Biochemist: The target is a response regulator receiver domain-containing protein from Haloarculaceae: MAIEVLVVDEEADVLDITETFLDRQDGLSVTSEMDPERAAERIIDGECDAVVSDLTMPDLNGLELCQRVREAGREVPFFLFTGRDETEIDDSPGKECVTGFVRKGTGTEQYETLAENIRNAVA

The starting nanobody, numbered sequentially along its chain, is: QVQLVESGGGLVQAGGSLRLSCAASGRTSSEGFMGWFRQAPGKEREFVAVVVVATGETDYAHSVKGRFTISRDNAKNTVYLQMNSLKPEDTAVYYCAVFEIDEGGRLKIYWGQGTQVTVSS

Folding the sequences together gives this model.
């Protein structure tokens, strides 16, 4: 049975690429959402087993999204997937909310890392 | 700003071959990856092949594996797609793509204008 992953990013091309490479990973079924407010609703309603979210989004950033989900009582594995270095968010409110952090940008291995982290967290 | 120019598309009979080229100019990164995607009429753009810039490692969509080969000329910032044993279902506009991380940590994807490949039976 596949792990249902929701990918959240405001950029449609990035969602398409992320879906493409994550869907190739064993045991994952990927859907996407461009609107973090709708993403929050879908996560709170139990529509996914894990979340992969961009950090930098207008209106509701990835840390704020995670905080909202946790405030609603959802403990779903939640990963940030961003080109920023993790140390750039060390002092940010809500950093302790997320399950993990994967940096974008050094090839396709980042998607394998995401998949392994998700499988480990859901298991 | 990265600029991409594809070439090599055209009309070919089923079973034939074509070689696509994509020349990247402007600012390019030693990190990230370059690849090919395609879009058939009425369908969503789909992944075809990718090469990791730093390592030269490649990956392919299942539907083209064994028939298509991606390669790169580091000196010219050019990626190639050798397409063999072409089928009518390979008919599509083929797009080159380059992936880059901007100053704000966001993934940026640059697309070429596309080159038409038509495979007739």
């Amino acid at each position: 049975m596949a792990i249902e992953v929701l990918v959240v990013d405001e950029e449609a091309d990035v969602l398409d690429i992320t879906e493409t490479f994550l869907d190739r990973q064993d045991g994952l079924s990927v859907t996407s959402e461009m609107d973090p407010e709708r993403a929050a609703e879908r996560i709170i309603d139990g529509e996914c087993d894990a979340v992969v979210s961009d950090l930098t989004m207008p209106d509701l950033n990835g840390l704020e999204l995670c905080q909202r989900v946790r405030e609603a009582g959802r403990e779903v594995p939640f990963f940030l997937f961003t080109g920023r270095d993790e140390t750039e968010i060390d002092d940010s409110p809500g950093k302790e909310c997320v399950t993990g952090f994967v940096r974008k940008g050094t090839g396709t291995e980042q998607y394998e890392t995401l998949a392994e982290n998700i499988r480990n967290a859901v298991a | 700003q990265v600029q991409l120019v594809e070439s090599g598309g055209g009309l070919v009979q089923a079973g034939g071959s074509l070689r696509l080229s994509c020349a990247a100019s402007g600012r390019t990164s030693s990190e990230g990856f370059m690849g090919w995607f395609r879009q058939a009429p009425g369908k969503e753009r789909e992944f075809v092949a990718v090469v990791v810039v730093a390592t030269g490692e490649t990956d392919y969509a299942h539907s083209v594996k064994g028939r298509f080969t991606i390669s790169r000329d580091n000196a010219k910032n050019t990626v190639y797609l050798q397409m063999n044993s072409l089928k009518p279902e390979d008919t599509a506009v083929y797009y080159c793509a380059v992936f880059e991380i901007d100053e704000g940590g966001r993934l940026k994807i640059y697309w070429g204008q596309g080159t038409q490949v038509t495979v007739s039976s």

Structural biologist: All structures and binding outcomes here are computed predictions, not measurements.

Biochemist: Is the G105K candidate, altered in CDR3, predicted to bind worse than the starting design?

Structural biologist: No, they're comparable. The binder's Gly105 makes a backbone hydrogen bond with target Gly83. Lysine instead rests against target Gly83 and Arg84 and forms a salt bridge with Glu88, while binder Gly104 loses its hydrogen bond to Arg84. The trade seems even, and the start remains the working design.

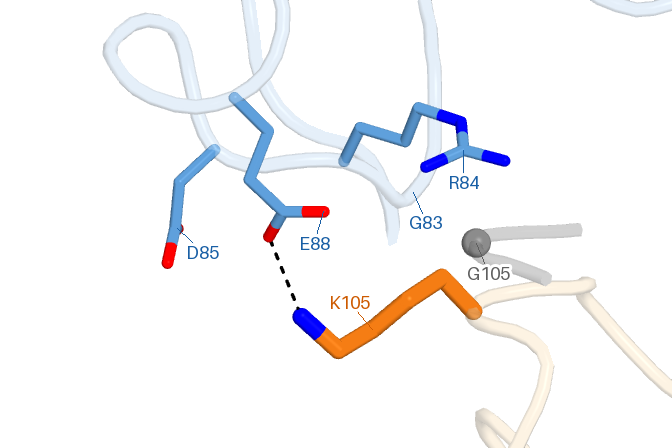
G105K near target Gly83, Arg84 and Glu88, with the old side chain gray, the new one orange and target residues blue. Here and below, any dashes link polar atoms that lie close in one sampled model; the discussion ignores those that don't recur across predictions.

Biochemist: Do F33L in CDR1 and D59Y in CDR2 weaken the interaction?

Structural biologist: No, the predicted interaction is essentially unaffected. Phe33 touches target Phe21, Gly107 and Thr108; leucine keeps Phe21 and adds a backbone hydrogen bond with Thr106. Tyr59 gives up aspartate's salt bridge with target Arg24 to lie against Phe21, Arg24 and Thr108. Neither substitution is kept.

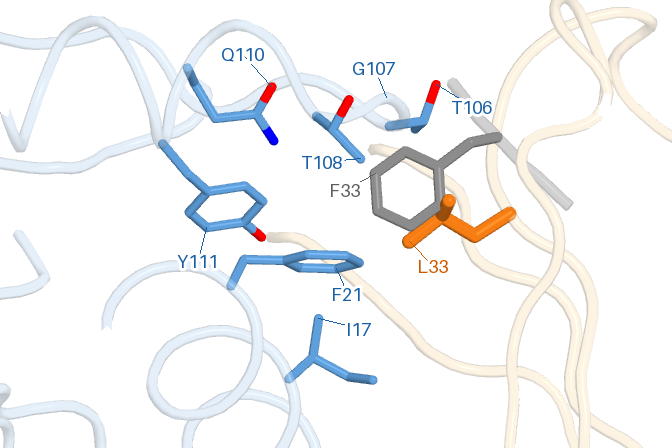
F33L beside target Phe21, Thr106, Gly107 and Thr108.

Biochemist: Does the binder bind better with G105R?

Structural biologist: No, it's predicted to bind about the same. Like lysine, arginine replaces the backbone bond to target Gly83 with packing against Gly83 and Arg84 and a salt bridge to Glu88. Binder Gly104 again loses its hydrogen bond, and glycine stays at 105.

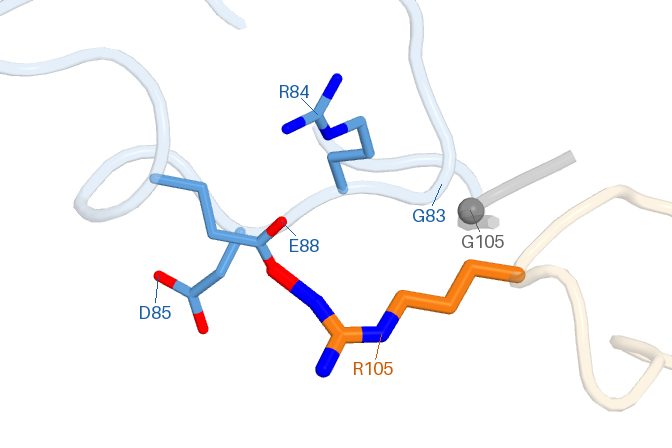
G105R with target Gly83, Arg84 and Glu88.

Biochemist: Does F33T give better affinity than the working design has?

Structural biologist: Yes, better predicted affinity. Threonine drops phenylalanine's contacts and hydrogen-bonds to both the backbone and side chain of target Thr106. Binder Phe37 gains contact with target Phe21, and binder Phe99 with Thr106. I infer that this target loop suits a hydrogen-bonding side chain. F33T enters the working design.

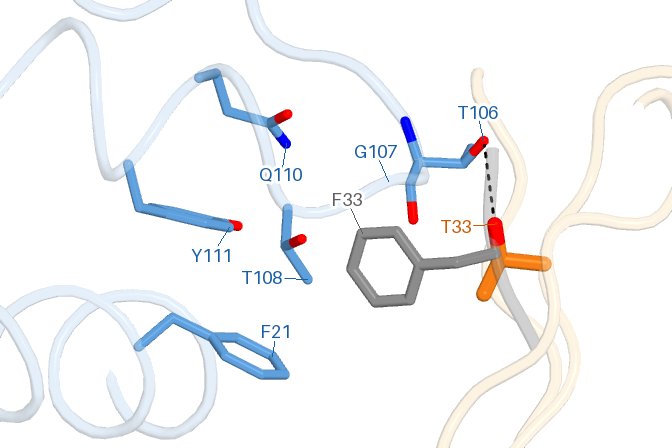
F33T near target Phe21, Thr106, Gly107 and Thr108.

Biochemist: Is a candidate with D59F, plus G104D and K108L in CDR3, worse at binding?

Structural biologist: Yes, it's predicted to be worse. Phe59 trades the salt bridge with target Arg24 for packing against Phe21, Arg24 and Thr108. Leu108 loses lysine's salt bridge with target Glu11 and finds no lasting partner. Asp104, where glycine only grazed target Arg84, pairs with that arginine and makes backbone hydrogen bonds with it and Thr56. The lost charge pairs may outweigh this gain, but no substitution can be singled out. All are dropped.

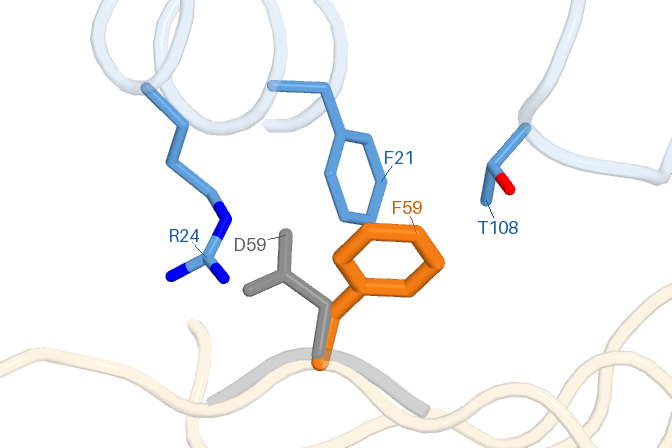
D59F near target Phe21, Arg24 and Thr108, with the old binder overlaid on the new pose.

Biochemist: Does T33W weaken the interaction?

Structural biologist: No, it's essentially unchanged in the prediction. Tryptophan surrenders the hydrogen bonds to target Thr106 and spreads across target Gly105, Gly107 and Gln110. Broader packing may offset the missing bonds. Thr33 stays.

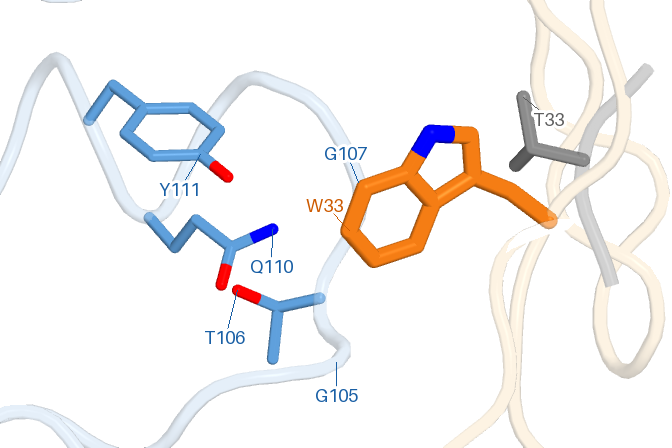
T33W among target Gly105, Thr106, Gly107 and Gln110.

Biochemist: Does the binder bind better with I101F, in CDR3?

Structural biologist: No, predicted binding is worse. Isoleucine sits against target Lys104 and Gly105, whereas phenylalanine touches only Gly105. Binder Thr33 and Phe99 also lose contacts with target Thr106, so the ring may disturb the fit along this loop. Ile101 is retained.

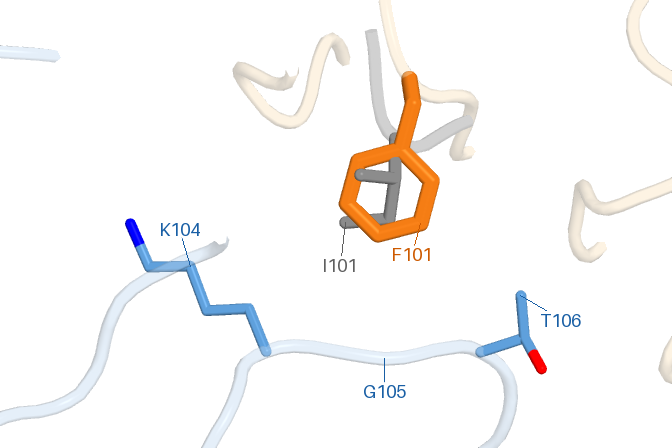
I101F beside target Lys104, Gly105 and Thr106.

Biochemist: Does G105E improve affinity over the working design?

Structural biologist: No, computed affinity is about equal. Glutamate touches target Gly83 without glycine's backbone bond and brings its negative charge near Glu88. Since neither charge shifts the outcome, pairing with Glu88 probably matters little. Glycine stays.

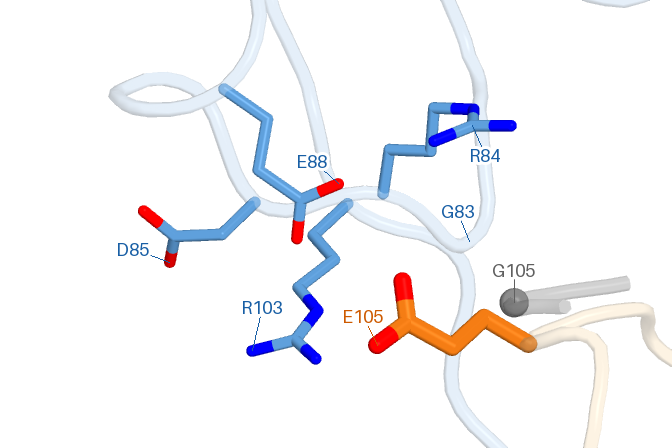
G105E near target Gly83, Arg84 and Glu88.

Biochemist: Is the F99Y candidate, also in CDR3, a worse binder?

Structural biologist: Yes, worse by prediction. Tyrosine keeps phenylalanine's contacts with target Ile17 and Thr106 and adds Phe21. However, binder Phe37 loses Phe21, Thr33 loses a hydrogen bond to Thr106, and Lys108 loses its salt bridge. The added hydroxyl may sit poorly on this hydrophobic patch. Phe99 remains.

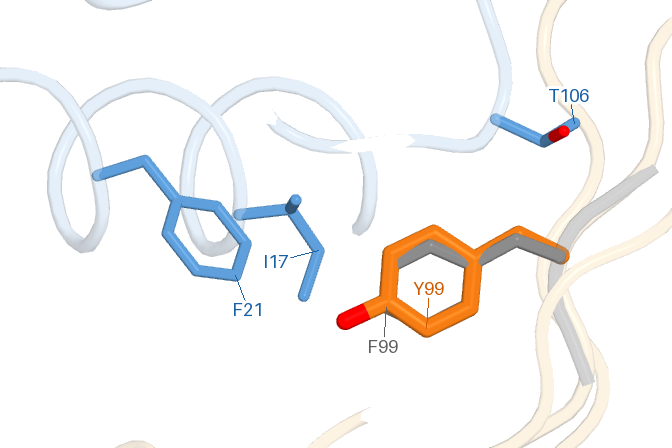
F99Y with target Ile17, Phe21 and Thr106.

Biochemist: Do E31R in CDR1 and I109M in CDR3 weaken the interaction?

Structural biologist: Yes, they greatly weaken the predicted interaction. Glu31 only brushes target Thr106, and arginine finds no consistent contact. Ile109 lies against Asp13, Val14 and Ile17 on a target helix; methionine loses Val14, and binder Lys108 loses Glu11. Branched isoleucine may fit better than flexible methionine, though the pair leaves the cause uncertain. Both are discarded.

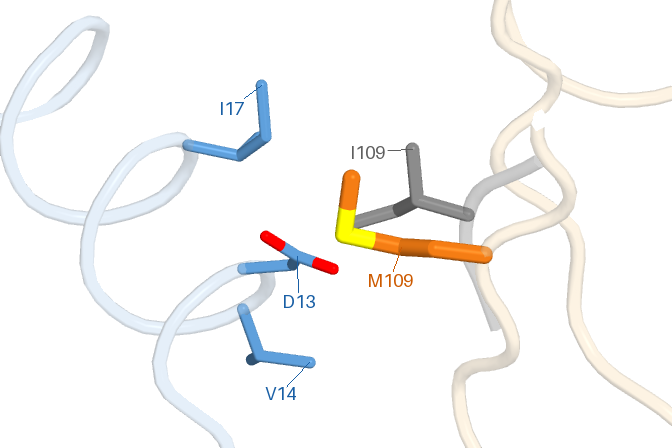
I109M against target Asp13, Val14 and Ile17.

Biochemist: Does the binder bind better with E31R, G104D and the CDR2 substitution V52T?

Structural biologist: Yes, it's predicted to bind better. Binder positions 31 and 52 only skim target Thr106 and Gly107, respectively, before and after. Asp104 gains a backbone hydrogen bond to target Arg84, whose positive charge should suit aspartate. The contacts explain little else, and the credit can't be divided. All three join the working design. Arg31 can evidently be tolerated, which casts suspicion on I109M in the previous candidate.

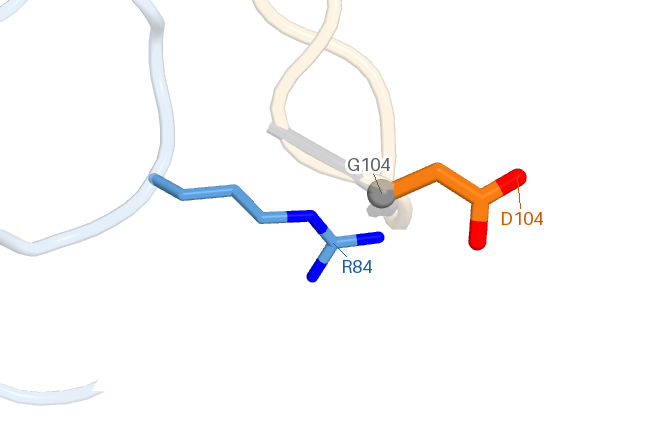
G104D beside target Arg84.

Biochemist: On this background, does I101F give better affinity?

Structural biologist: No, far poorer predicted affinity. Phenylalanine keeps isoleucine's contacts with target Lys104 and Gly105 and adds Gly83. But binder Thr33 loses its whole hold on target Thr106, bonding to the Gly107 backbone instead. On both backgrounds, then, the ring seems to unsettle neighbouring contacts. Ile101 stays.

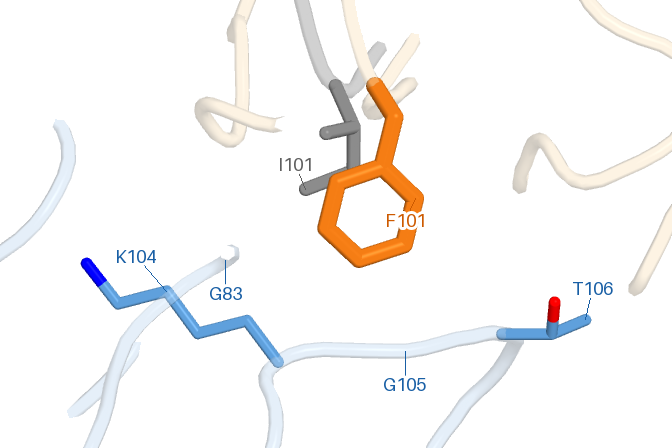
I101F among target Gly83, Lys104, Gly105 and Thr106.

Biochemist: Is a candidate with G32R and T33W, both in CDR1, worse at binding?

Structural biologist: No, it's predicted to be much better. Arg32, like glycine, scarcely meets target Thr106. Trp33 exchanges threonine's bonds to Thr106 for a hydrogen bond to the target's Gly105 backbone and packing against Phe21, Thr106, Gly107 and Tyr111. Binder Arg31 now hydrogen-bonds to the backbone of target Gly83 and Lys104, despite the positive Arg103 nearby.

T33W alone was neutral earlier, so its setting appears to matter. Perhaps replacing flexible glycine reshapes CDR1, or the previously adopted substitutions help. Both are carried forward.

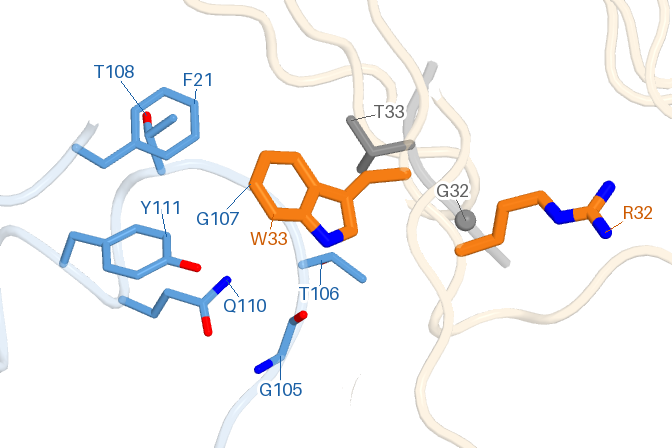
G32R and T33W near target Phe21, Gly105, Thr106, Gly107 and Tyr111.

Biochemist: Do V50F in CDR2 and R106K in CDR3 weaken the interaction?

Structural biologist: Yes, the modelled interaction is much weaker. Val50 hardly reaches target Thr108, while phenylalanine contacts Phe21, Gly107 and Thr108. Binder Trp33 loses Phe21 and Tyr111, suggesting that the rings compete for space, and binder Tyr60 loses its backbone bond to Arg24. Lys106 keeps arginine's contacts with target Asp54 and Thr56 but swaps the Glu11 salt bridge for Asp9 and Glu10. Either substitution could be responsible, and neither is kept.

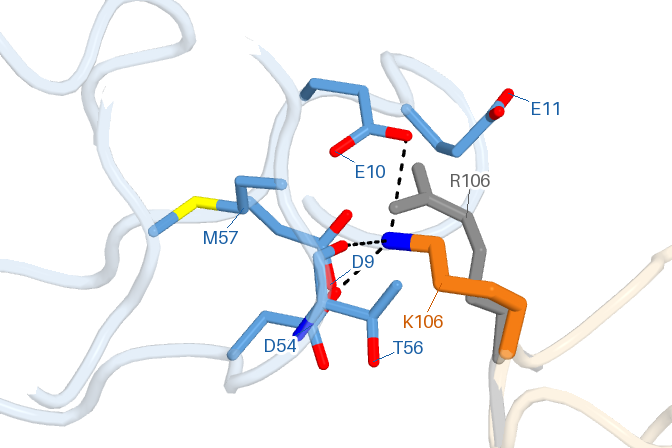
R106K among target Asp9, Glu10, Glu11, Asp54 and Thr56.

Biochemist: Does the binder bind better with W33F?

Structural biologist: No, it's predicted to bind far worse. Phenylalanine still touches target Thr106 and Gly107 but loses Phe21, Tyr111 and the hydrogen bond to Gly105. Binder Arg106 also loses its salt bridge with Asp54. This isolates tryptophan's importance here, probably because its indole offers both a larger surface and an NH donor. Trp33 stays.

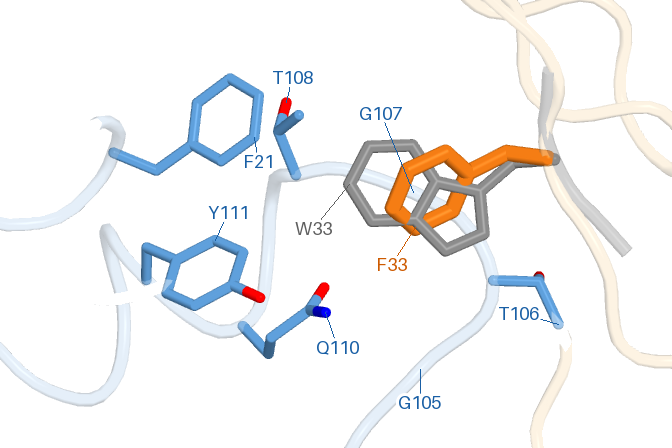
W33F near target Phe21, Gly105, Thr106, Gly107 and Tyr111.

Biochemist: Which design is best overall?

Structural biologist: The one carrying E31R, G32R, F33W, V52T and G104D. It's predicted to bind far better than the start, with a confidently modelled interface: QVQLVESGGGLVQAGGSLRLSCAASGRTSSRRWMGWFRQAPGKEREFVAVVTVATGETDYAHSVKGRFTISRDNAKNTVYLQMNSLKPEDTAVYYCAVFEIDEDGRLKIYWGQGTQVTVSS

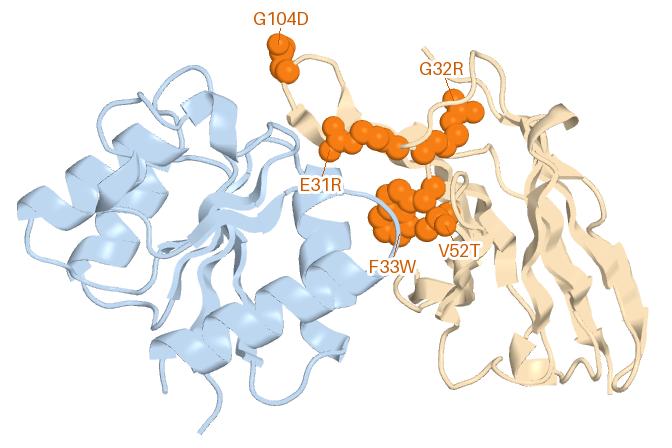
The final complex, with the target pale blue, the binder pale orange and side chains that differ from the start as orange spheres.

Biochemist: What does this target want from a binder?

Structural biologist: The predictions favor hydrogen-bond donors facing the target's Lys104 to Gly107 loop. Above all, that means tryptophan at binder position 33, in the company of Arg31 and Arg32, where it also reaches target Phe21 and Tyr111.

They favor hydrophobic side chains over target Val14, Ile17 and Phe21, supplied by binder Phe37, Phe47, Phe99, Leu107 and Ile109, with Ile101 against target Gly83 and Lys104. Complementary charges surround this core: binder Arg106 meets target Glu11 and Asp54, Lys108 meets Glu11, Asp59 meets Arg24, and Asp104 meets Arg84. Several of these assignments rest on modelled contacts without an isolating substitution. Binder position 105 tolerates either charge.

The predictions argue against phenylalanine at binder positions 33 and 101 and tyrosine at 99. Less certainly, since they came in combinations, avoid V50F with R106K, I109M, and removing the charges at both 59 and 108. A new contact seems to help only if neighbouring residues keep a good fit.